# Designing a minibinder for a Chitinolyticbacter BspC domain

How does a small protein hold a surface that mixes grease with charge? On this BspC domain-containing protein from Chitinolyticbacter, hydrophobic and aromatic side chains lie among glutamates and serines. A binder must cover the former while leaving the latter with partners or water.

Target: MNRLLLPLLLAAPLLASAAEAPQAVSADVIRCYERLLERVPKRTPYSSILASESQLAAGQVERQRSAFSSRISQPVDARVIIRGTGWRERTEVPLWLKCGLNNGQIVTWEVEKRVSQNPS

Starting binder, 70 residues: SPELERILEKYDLPEYEEVFEELAGQPLIRRRPGQLLAAFRFLVRRSGAPADERRDALFRELERAAARAA

A model of the two together, with the target as the first chain:
């Protein structure tokens, strides 16, 4: 009796209705997350990453000229910050998922273990 | 999508019911096939379900379908 919820739930694009419209997510946040989904498994020890829809909706875009992070001095005019999780070996690790933008284009990125309330 | 739904029906995977319920609450991710697949794979790993041939075949079919939808 516990079987056919599967097709309806994962066929969710067919179930998406106007009633499901509420959480606006920044286009910059979406682009950053998609870039990191592709890049992180190829360039870092994390074999995969995840950010939930609520974490994407809470993603922040800081619009100020600054160095990107304490480890990457690339100047950027905006920084995207997303709370997420990475899989490393057999362990989930809470991560900051970060992208640096110049003129709306991603020019650098980093994932950083979340050990404080704010990324470095 | 109808193709993703057909693939999931082809595999008898009742042990993944909690994963599917969690994804049902994420409509923005569900509209993006690549994000949906990434979330599904991550949540299946979190569930502790064994890495077996059925899971791997399912992941390969879903990956191909998501690539066609992109």
């Amino acid at each position: 009796m516990n079987r056919l919820l599967l097709p309806l739930l994962l066929a969710a694009p067919l179930l998406a209705s106007a009633a499901e419209a509420p959480q606006a997510v920044s286009a910059d946040v979406i682009r950053c997350y998609e870039r990191l989904l592709e890049r992180v498994p190829k360039r870092t020890p994390y074999s995969s990453i995840l950010a939930s829809e609520s974490q994407l909706a809470a993603g922040q875009v800081e619009r100020q000229r600054s160095a990107f992070s304490s480890r990457i001095s690339q100047p950027v005019d905006a920084r995207v910050i997303i709370r997420g999780t990475g899989w490393r070996e057999r362990t989930e690790v809470p991560l900051w998922l970060k992208c640096g933008l110049n003129n709306g284009q991603i020019v650098t990125w980093e994932v950083e273990k979340r050990v404080s309330q704010n990324p470095s | 999508s109808p193709e993703l739904e057909r693939i999931l029906e082809k595999y008898d995977l009742p042990e993944y019911e909690e994963v599917f319920e969690e994804l049902a609450g994420q409509p923005l991710i569900r509209r993006r096939p690549g994000q949906l697949l990434a979330a599904f794979r991550f949540l299946v790993r979190r569930s502790g379900a064994p890495a077996d041939e059925r899971r791997d075949a399912l992941f390969r079919e879903l990956e191909r379908a998501a690539a066609r939808a992109a």

Initially, binder loop residues Gln26 to Ile29 gather around target Glu53. On the binder's third helix, Phe42 lies across target strands that include Leu50 and Trp87, and Arg46 forms a salt bridge with target Glu92.

All structures and outcomes here are computed predictions, not measurements. Each round alters the reference, the best design so far, and is judged against it.

## Round 1: L28V

Binder Leu28 rests against target Glu53 and hydrogen-bonds to it through the backbone. L28V: keep or toss?

Result: Toss; predicted binding worsens. No reliable pose emerges. Valine is shorter and branches nearer the backbone, which may suit this loop less well.

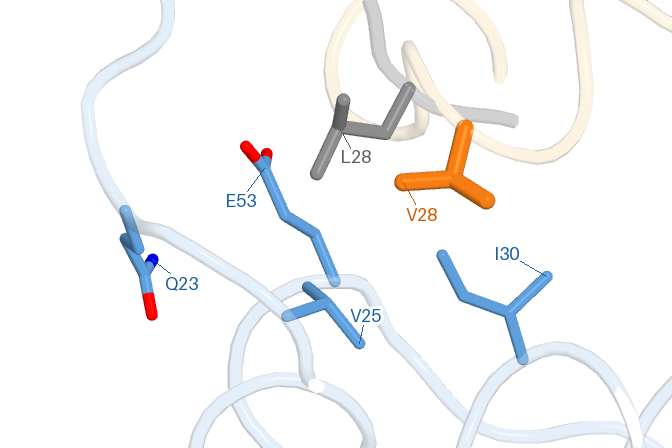
L28V near target Val25, Ile30 and Glu53, with the old side chain gray, the new one orange and target residues blue. Throughout, dashed lines are the polar contacts of just the one model drawn; the text goes by what most predictions agree on, which may be fewer bonds.

## Round 2: L28F and L43V

Binder Leu28 contacts target Glu53, while Leu43, on the third helix, meets target Leu50. Should L28F with L43V keep, gain or lose binding?

Result: Likely to lose binding. The placement is uncertain, and we cannot separate the bulkier loop residue from the shortened helix residue.

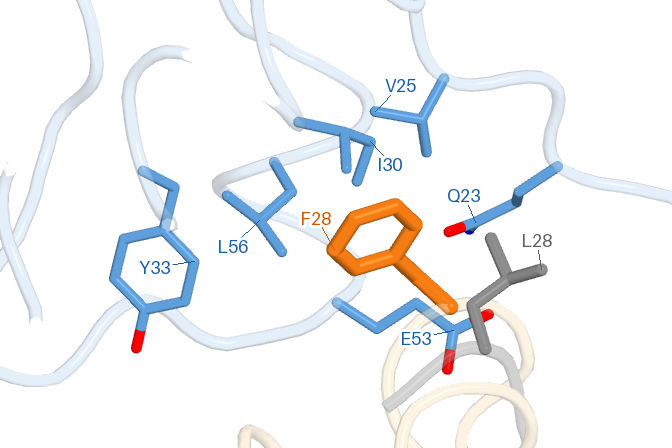
L28F laid onto the earlier pose, near target Val25, Tyr33 and Glu53.

## Round 3: R30H

Arg30, in the binder's loop, leans on target Ala12. Would you expect R30H to help the binder engage?

Result: No, it should hinder engagement. With no dependable pose, we can only suggest that a rigid ring fits this loop poorly.

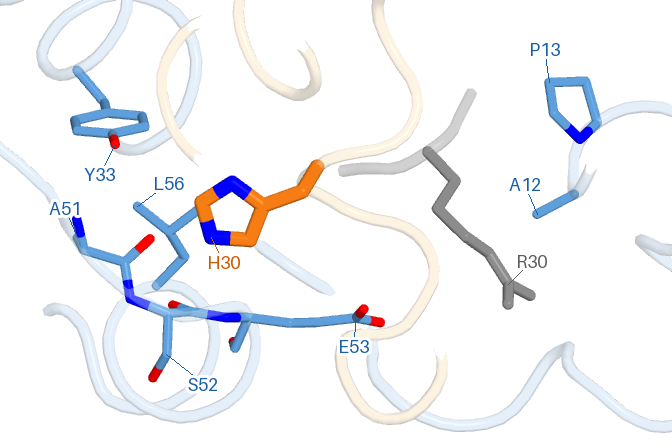
R30H laid onto the earlier pose, near target Ala12, Pro13 and Glu53.

## Round 4: E9Y and A24T

Binder Glu9 and Ala24, on the first and second helices, have no lasting target contacts. Are E9Y and A24T together a gain or a loss?

Result: Seemingly a large loss. The complex cannot be placed confidently, and neither change can be blamed individually.

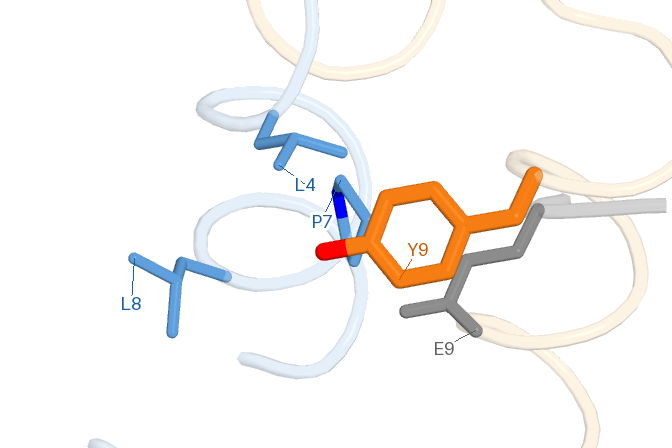
E9Y laid onto the earlier pose, near target Leu4, Pro7 and Leu8.

## Round 5: I29M

Binder Ile29 nestles against target Ser52 and Glu53. Will I29M let the loop engage more strongly?

Result: No, less strongly, by prediction. The pose is unreliable. Methionine is also hydrophobic, but its flexible chain may lack the shape that isoleucine supplies.

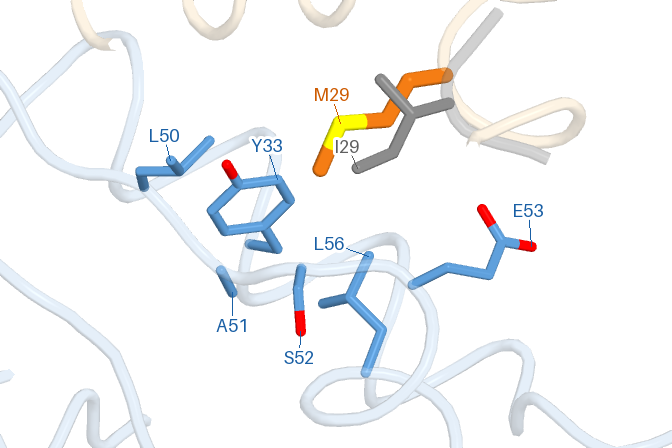
I29M near target Ser52, Glu53 and Leu56.

## Round 6: S1F

Ser1, at the binder's tip, only grazes target Leu10. What is the predicted effect of S1F?

Result: Negative. Phenylalanine might seem a natural partner for leucine, yet no trustworthy pose results, and the contacts offer no explanation.

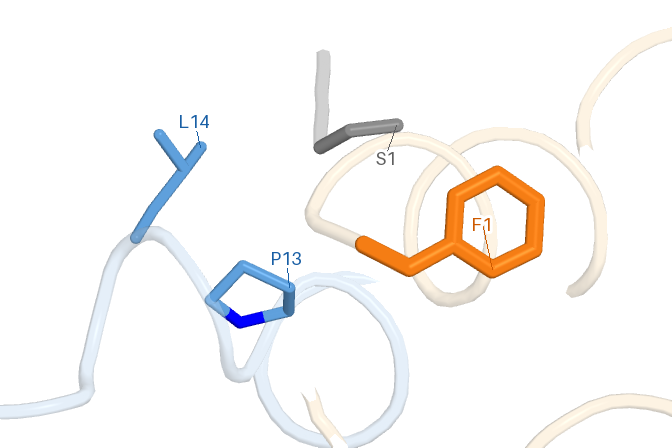
S1F laid onto the earlier pose, near target Pro13 and Leu14.

## Round 7: R32W

Binder loop residue Arg32 brushes target Ile30 and Glu34. R32W: keep or toss?

Result: Toss; modelled binding worsens. The arrangement is uncertain. Tryptophan adds bulk and removes a positive charge near a glutamate, and either could be costly.

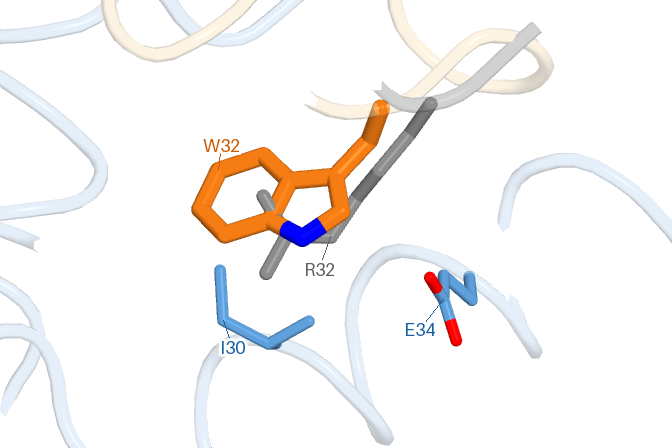
R32W beside target Ile30 and Glu34.

## Round 8: F20Q and L43I

Binder Phe20, on the second helix, contacts target Leu9, and binder Leu43 contacts target Leu50. Is F20Q with L43I expected to keep, gain or lose binding?

Result: Likely to lose a great deal, with no convincing pose. Glutamine gives up aromatic packing and isoleucine is less comfortable in a helix, but their effects are entangled.

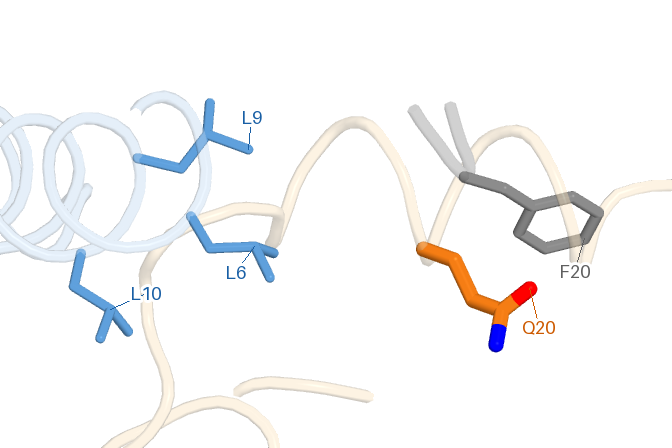
F20Q near target Leu6, Leu9 and Leu10.

## Round 9: P27Y

Binder Pro27 sits against target Glu53. Would you expect P27Y to help?

Result: No, it should hinder engagement. No firm pose is found. Proline restricts the backbone, so replacing it may loosen the loop.

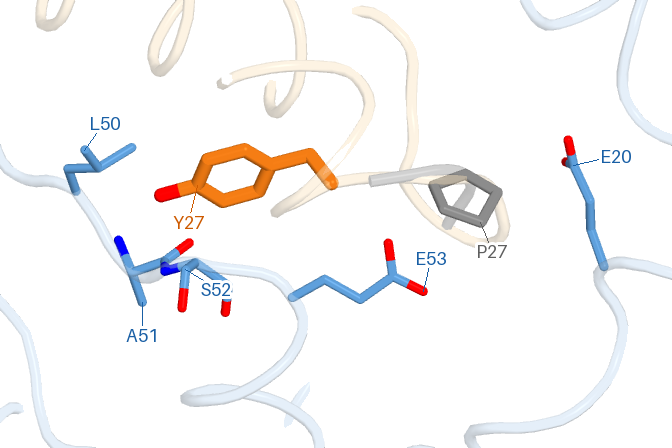
P27Y laid onto the earlier pose, near target Leu50, Ser52 and Glu53.

## Round 10: A24S

Binder Ala24 makes no regular contact with the target. In your view, is A24S a gain or a loss?

Result: Seemingly a large loss, again without a reliable pose. Serine, like the threonine of round 4, is more polar and less helix-friendly than alanine, so the cost may lie within the binder's fold.

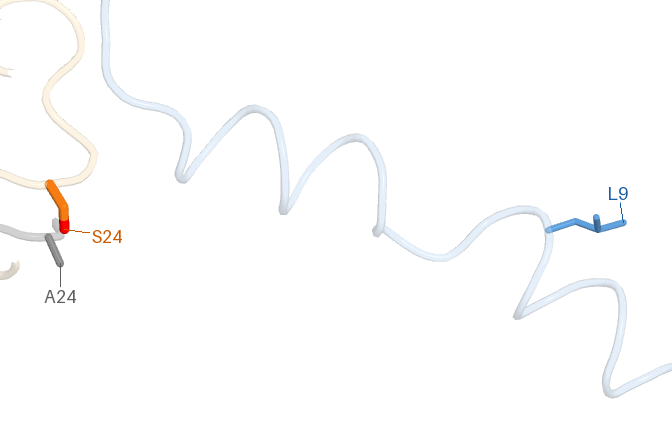
A24S near target Leu9.

## Round 11: E9K

Binder Glu9 has no consistent target partner. Will reversing its charge with E9K strengthen engagement?

Result: No, predicted binding stays about the same, and the reference stands. Lys9 finds no partner either, though the pose shifts and binder Arg30 leaves target Ala12. Charge here appears to matter little.

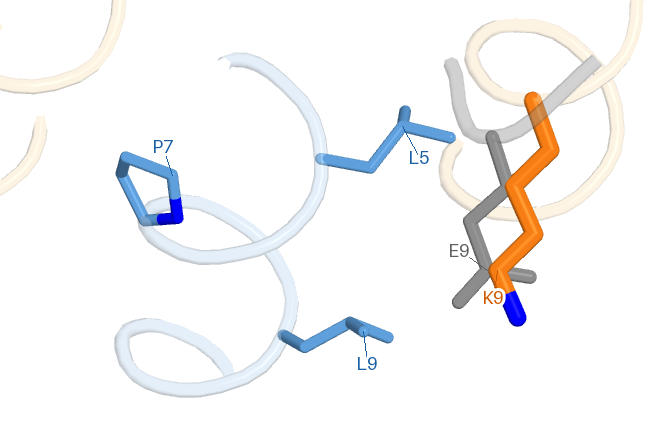
E9K near target Leu5, Pro7 and Leu9.

## Round 12: D56R

Asp56, on the binder's fourth helix, makes no steady target contact. What is the predicted effect of D56R?

Result: Positive, and this becomes the reference. Arg56 has no stable partner either, but binder Gln35 now packs against target Glu34, and binder Arg45 hydrogen-bonds to target Ser47. The benefit seems indirect, perhaps through the fold or a charge better matched to the site's glutamates.

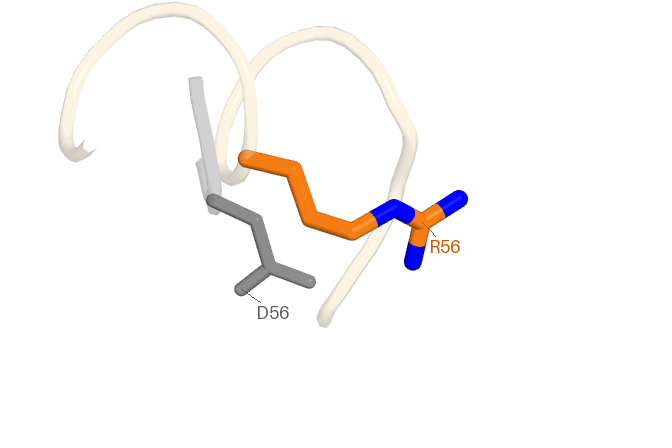
D56R, with no target residue close enough to draw.

## Round 13: G34A

Binder Gly34, on the third helix, has no persistent target contact. G34A: keep or toss?

Result: Keep; predicted binding improves, and Ala34 joins Arg56 in the reference. It only skims target Leu37. Alanine favors helices more than glycine does, so it may steady the helix carrying Phe42.

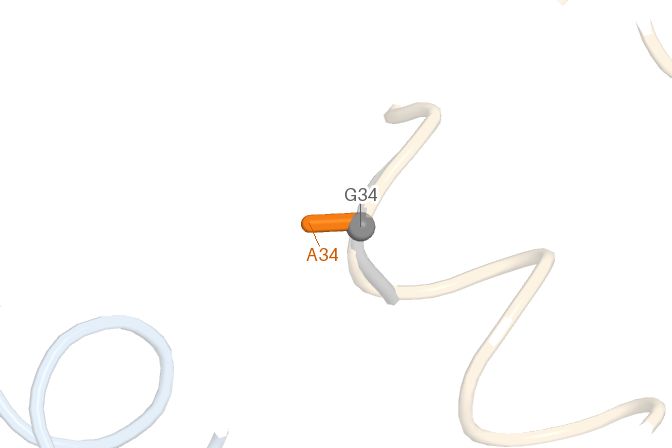
G34A with the old binder laid onto the new pose, and no target residue close enough to draw.

## Round 14: R30Q

In the present reference, binder Arg30 has no steady target partner. Should R30Q keep, gain or lose binding?

Result: Likely to lose heavily. Gln30 grazes target Leu9 and the pose shifts. Binder Gln26 loses its hydrogen bond to the backbone of target Glu53, and binder Ile29 leaves target Ser52. The change appears to unsettle the neighboring loop.

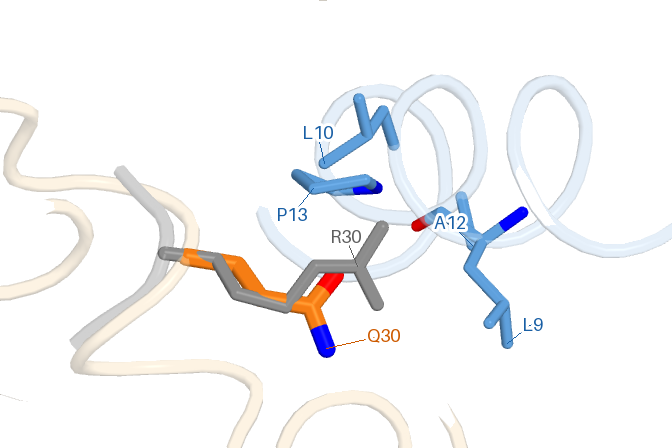
R30Q near target Leu9, Leu10 and Ala12.

## Round 15: L28V

Binder Leu28 still packs and hydrogen-bonds with target Glu53. With Ala34 and Arg56 in place, would you expect L28V to help?

Result: No, it should hinder engagement greatly. Val28 keeps both interactions, but the pose moves. Binder Pro27 gains contact with target Glu53, and binder Arg32 packs and forms a salt bridge with target Glu34. Meanwhile, the Gln26 hydrogen bond and Ile29's contact with target Ser52 disappear. New contacts evidently need not mean a better fit.

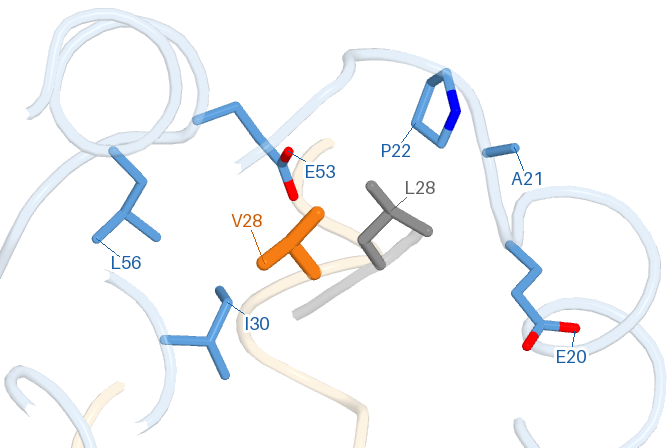
L28V near target Ile30, Glu53 and Leu56.

## Round 16: L28V and Q35I

Binder Leu28 holds target Glu53. Gln35, on the third helix, lies against target Tyr33 and Glu34, hydrogen-bonding to the latter. Are L28V and Q35I together a gain or a loss?

Result: Seemingly a gain, and both enter the reference. Val28 retains its interactions with target Glu53 and adds Val25. Ile35 gives up the hydrogen bond but packs against target Tyr33, Glu34 and Leu37.

Only Q35I separates this variant from round 15, so it earns the credit in this background, probably by matching the target helix's hydrophobic face. Whether Ile35 needs valine at 28 is untested.

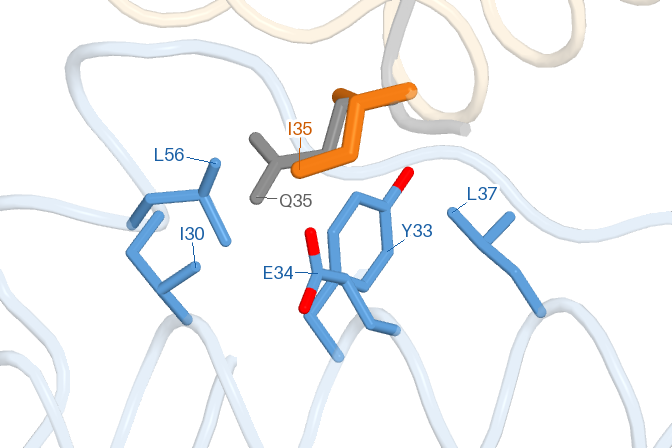
Q35I beside target Tyr33, Glu34 and Leu37.

## Round 17: L8G

Leu8, on the binder's first helix, now rests on target Leu10. Will L8G let the binder engage more strongly?

Result: No, less strongly in the model. Gly8 makes no lasting contact. Removing the side chain sacrifices hydrophobic packing and may also weaken the helix.

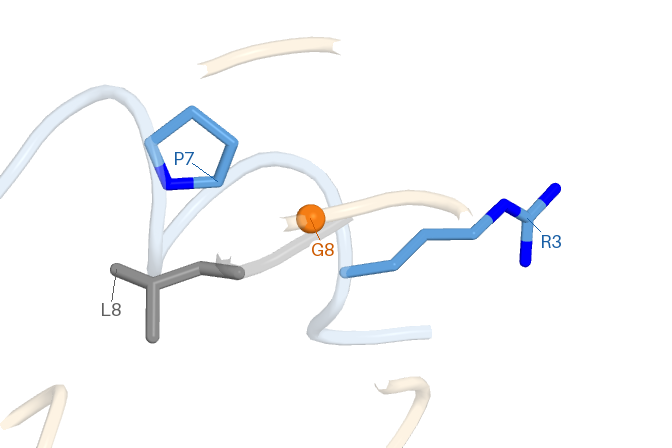
L8G with the old binder laid onto the new pose, near target Arg3 and Pro7.

## Round 18: R30G

Binder Arg30 currently lies against target Leu15. What is the predicted effect of R30G?

Result: Positive, and Gly30 is carried forward. It has no steady target contact, the pose shifts, and binder Gln26 loses its hydrogen bond to target Glu53. The contacts do not explain the gain. Perhaps glycine permits a loop shape that arginine, histidine and glutamine cannot easily adopt.

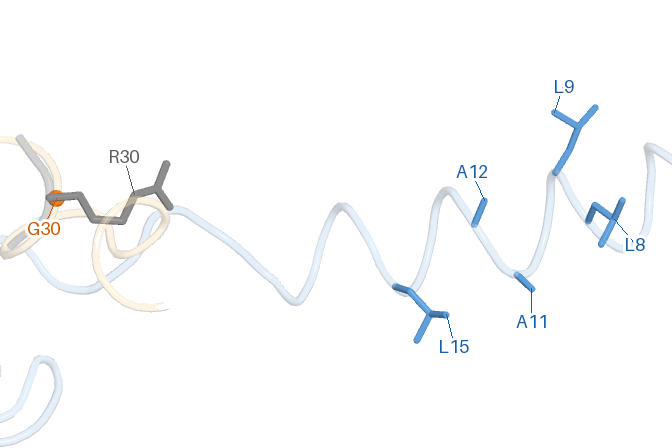
R30G near target Leu9, Ala12 and Leu15.

## Round 19: A49V

Ala49, in a binder loop after the third helix, has no regular target partner. A49V: keep or toss?

Result: Toss; predicted binding worsens sharply. Val49 has no steady contact either, leaving the loss unexplained, though a branched side chain might strain the loop.

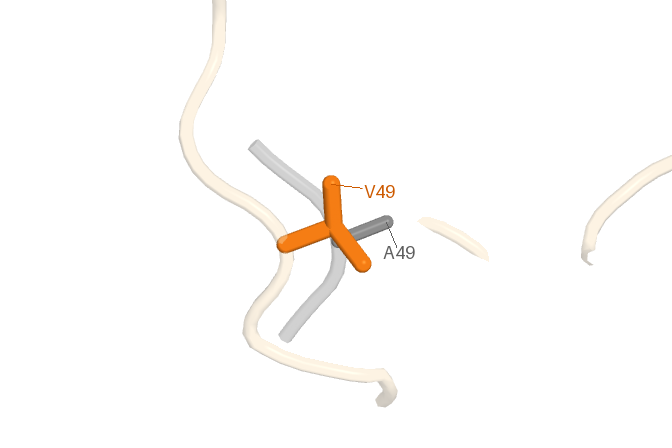
A49V, with no target residue close enough to draw.

## What does this target want?

The best design comes from round 18 and carries L28V, R30G, G34A, Q35I and D56R. Its modelled interface is confident, and its predicted binding is far better than the starting binder's.

Final binder: SPELERILEKYDLPEYEEVFEELAGQPVIGRRPAILLAAFRFLVRRSGAPADERRRALFRELERAAARAA

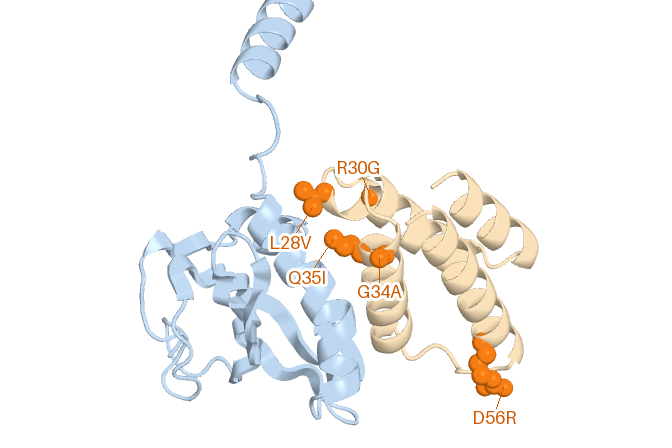
The final complex, with the target pale blue, the binder pale orange and side chains that differ from the start as orange spheres.

The predictions favor a closely fitted loop around target Glu53. Binder Gln26, Pro27, Val28 and Ile29 all pack there, and the last two add backbone hydrogen bonds. Val28 also reaches target Val25, while Ile29 meets Ser52 and Leu56. Proline at 27 and isoleucine at 29 look worth preserving, but valine at 28 is favored only alongside Ile35.

Along the binder's third helix, the predictions favor hydrophobic Ile35 against target Tyr33 and Glu34, with small Ala38 against Leu37. Aromatic Phe42 spans target Ser48, Ile49, Leu50, Thr85, Trp87 and Glu92. Beside it, Arg45 hydrogen-bonds to target Ser47 and rests on Trp87, while Arg46 pairs with Glu92. These last four binder residues were never varied, so their roles are inferred from the structures alone.

Binder positions with little direct contact matter too: the predictions favor glycine at 30, alanine at 24, 34 and 49, and arginine at 56. They disfavor large aromatics at 1, 27 and 32, methionine at 29, histidine or glutamine at 30, glycine at 8, serine at 24 and valine at 49.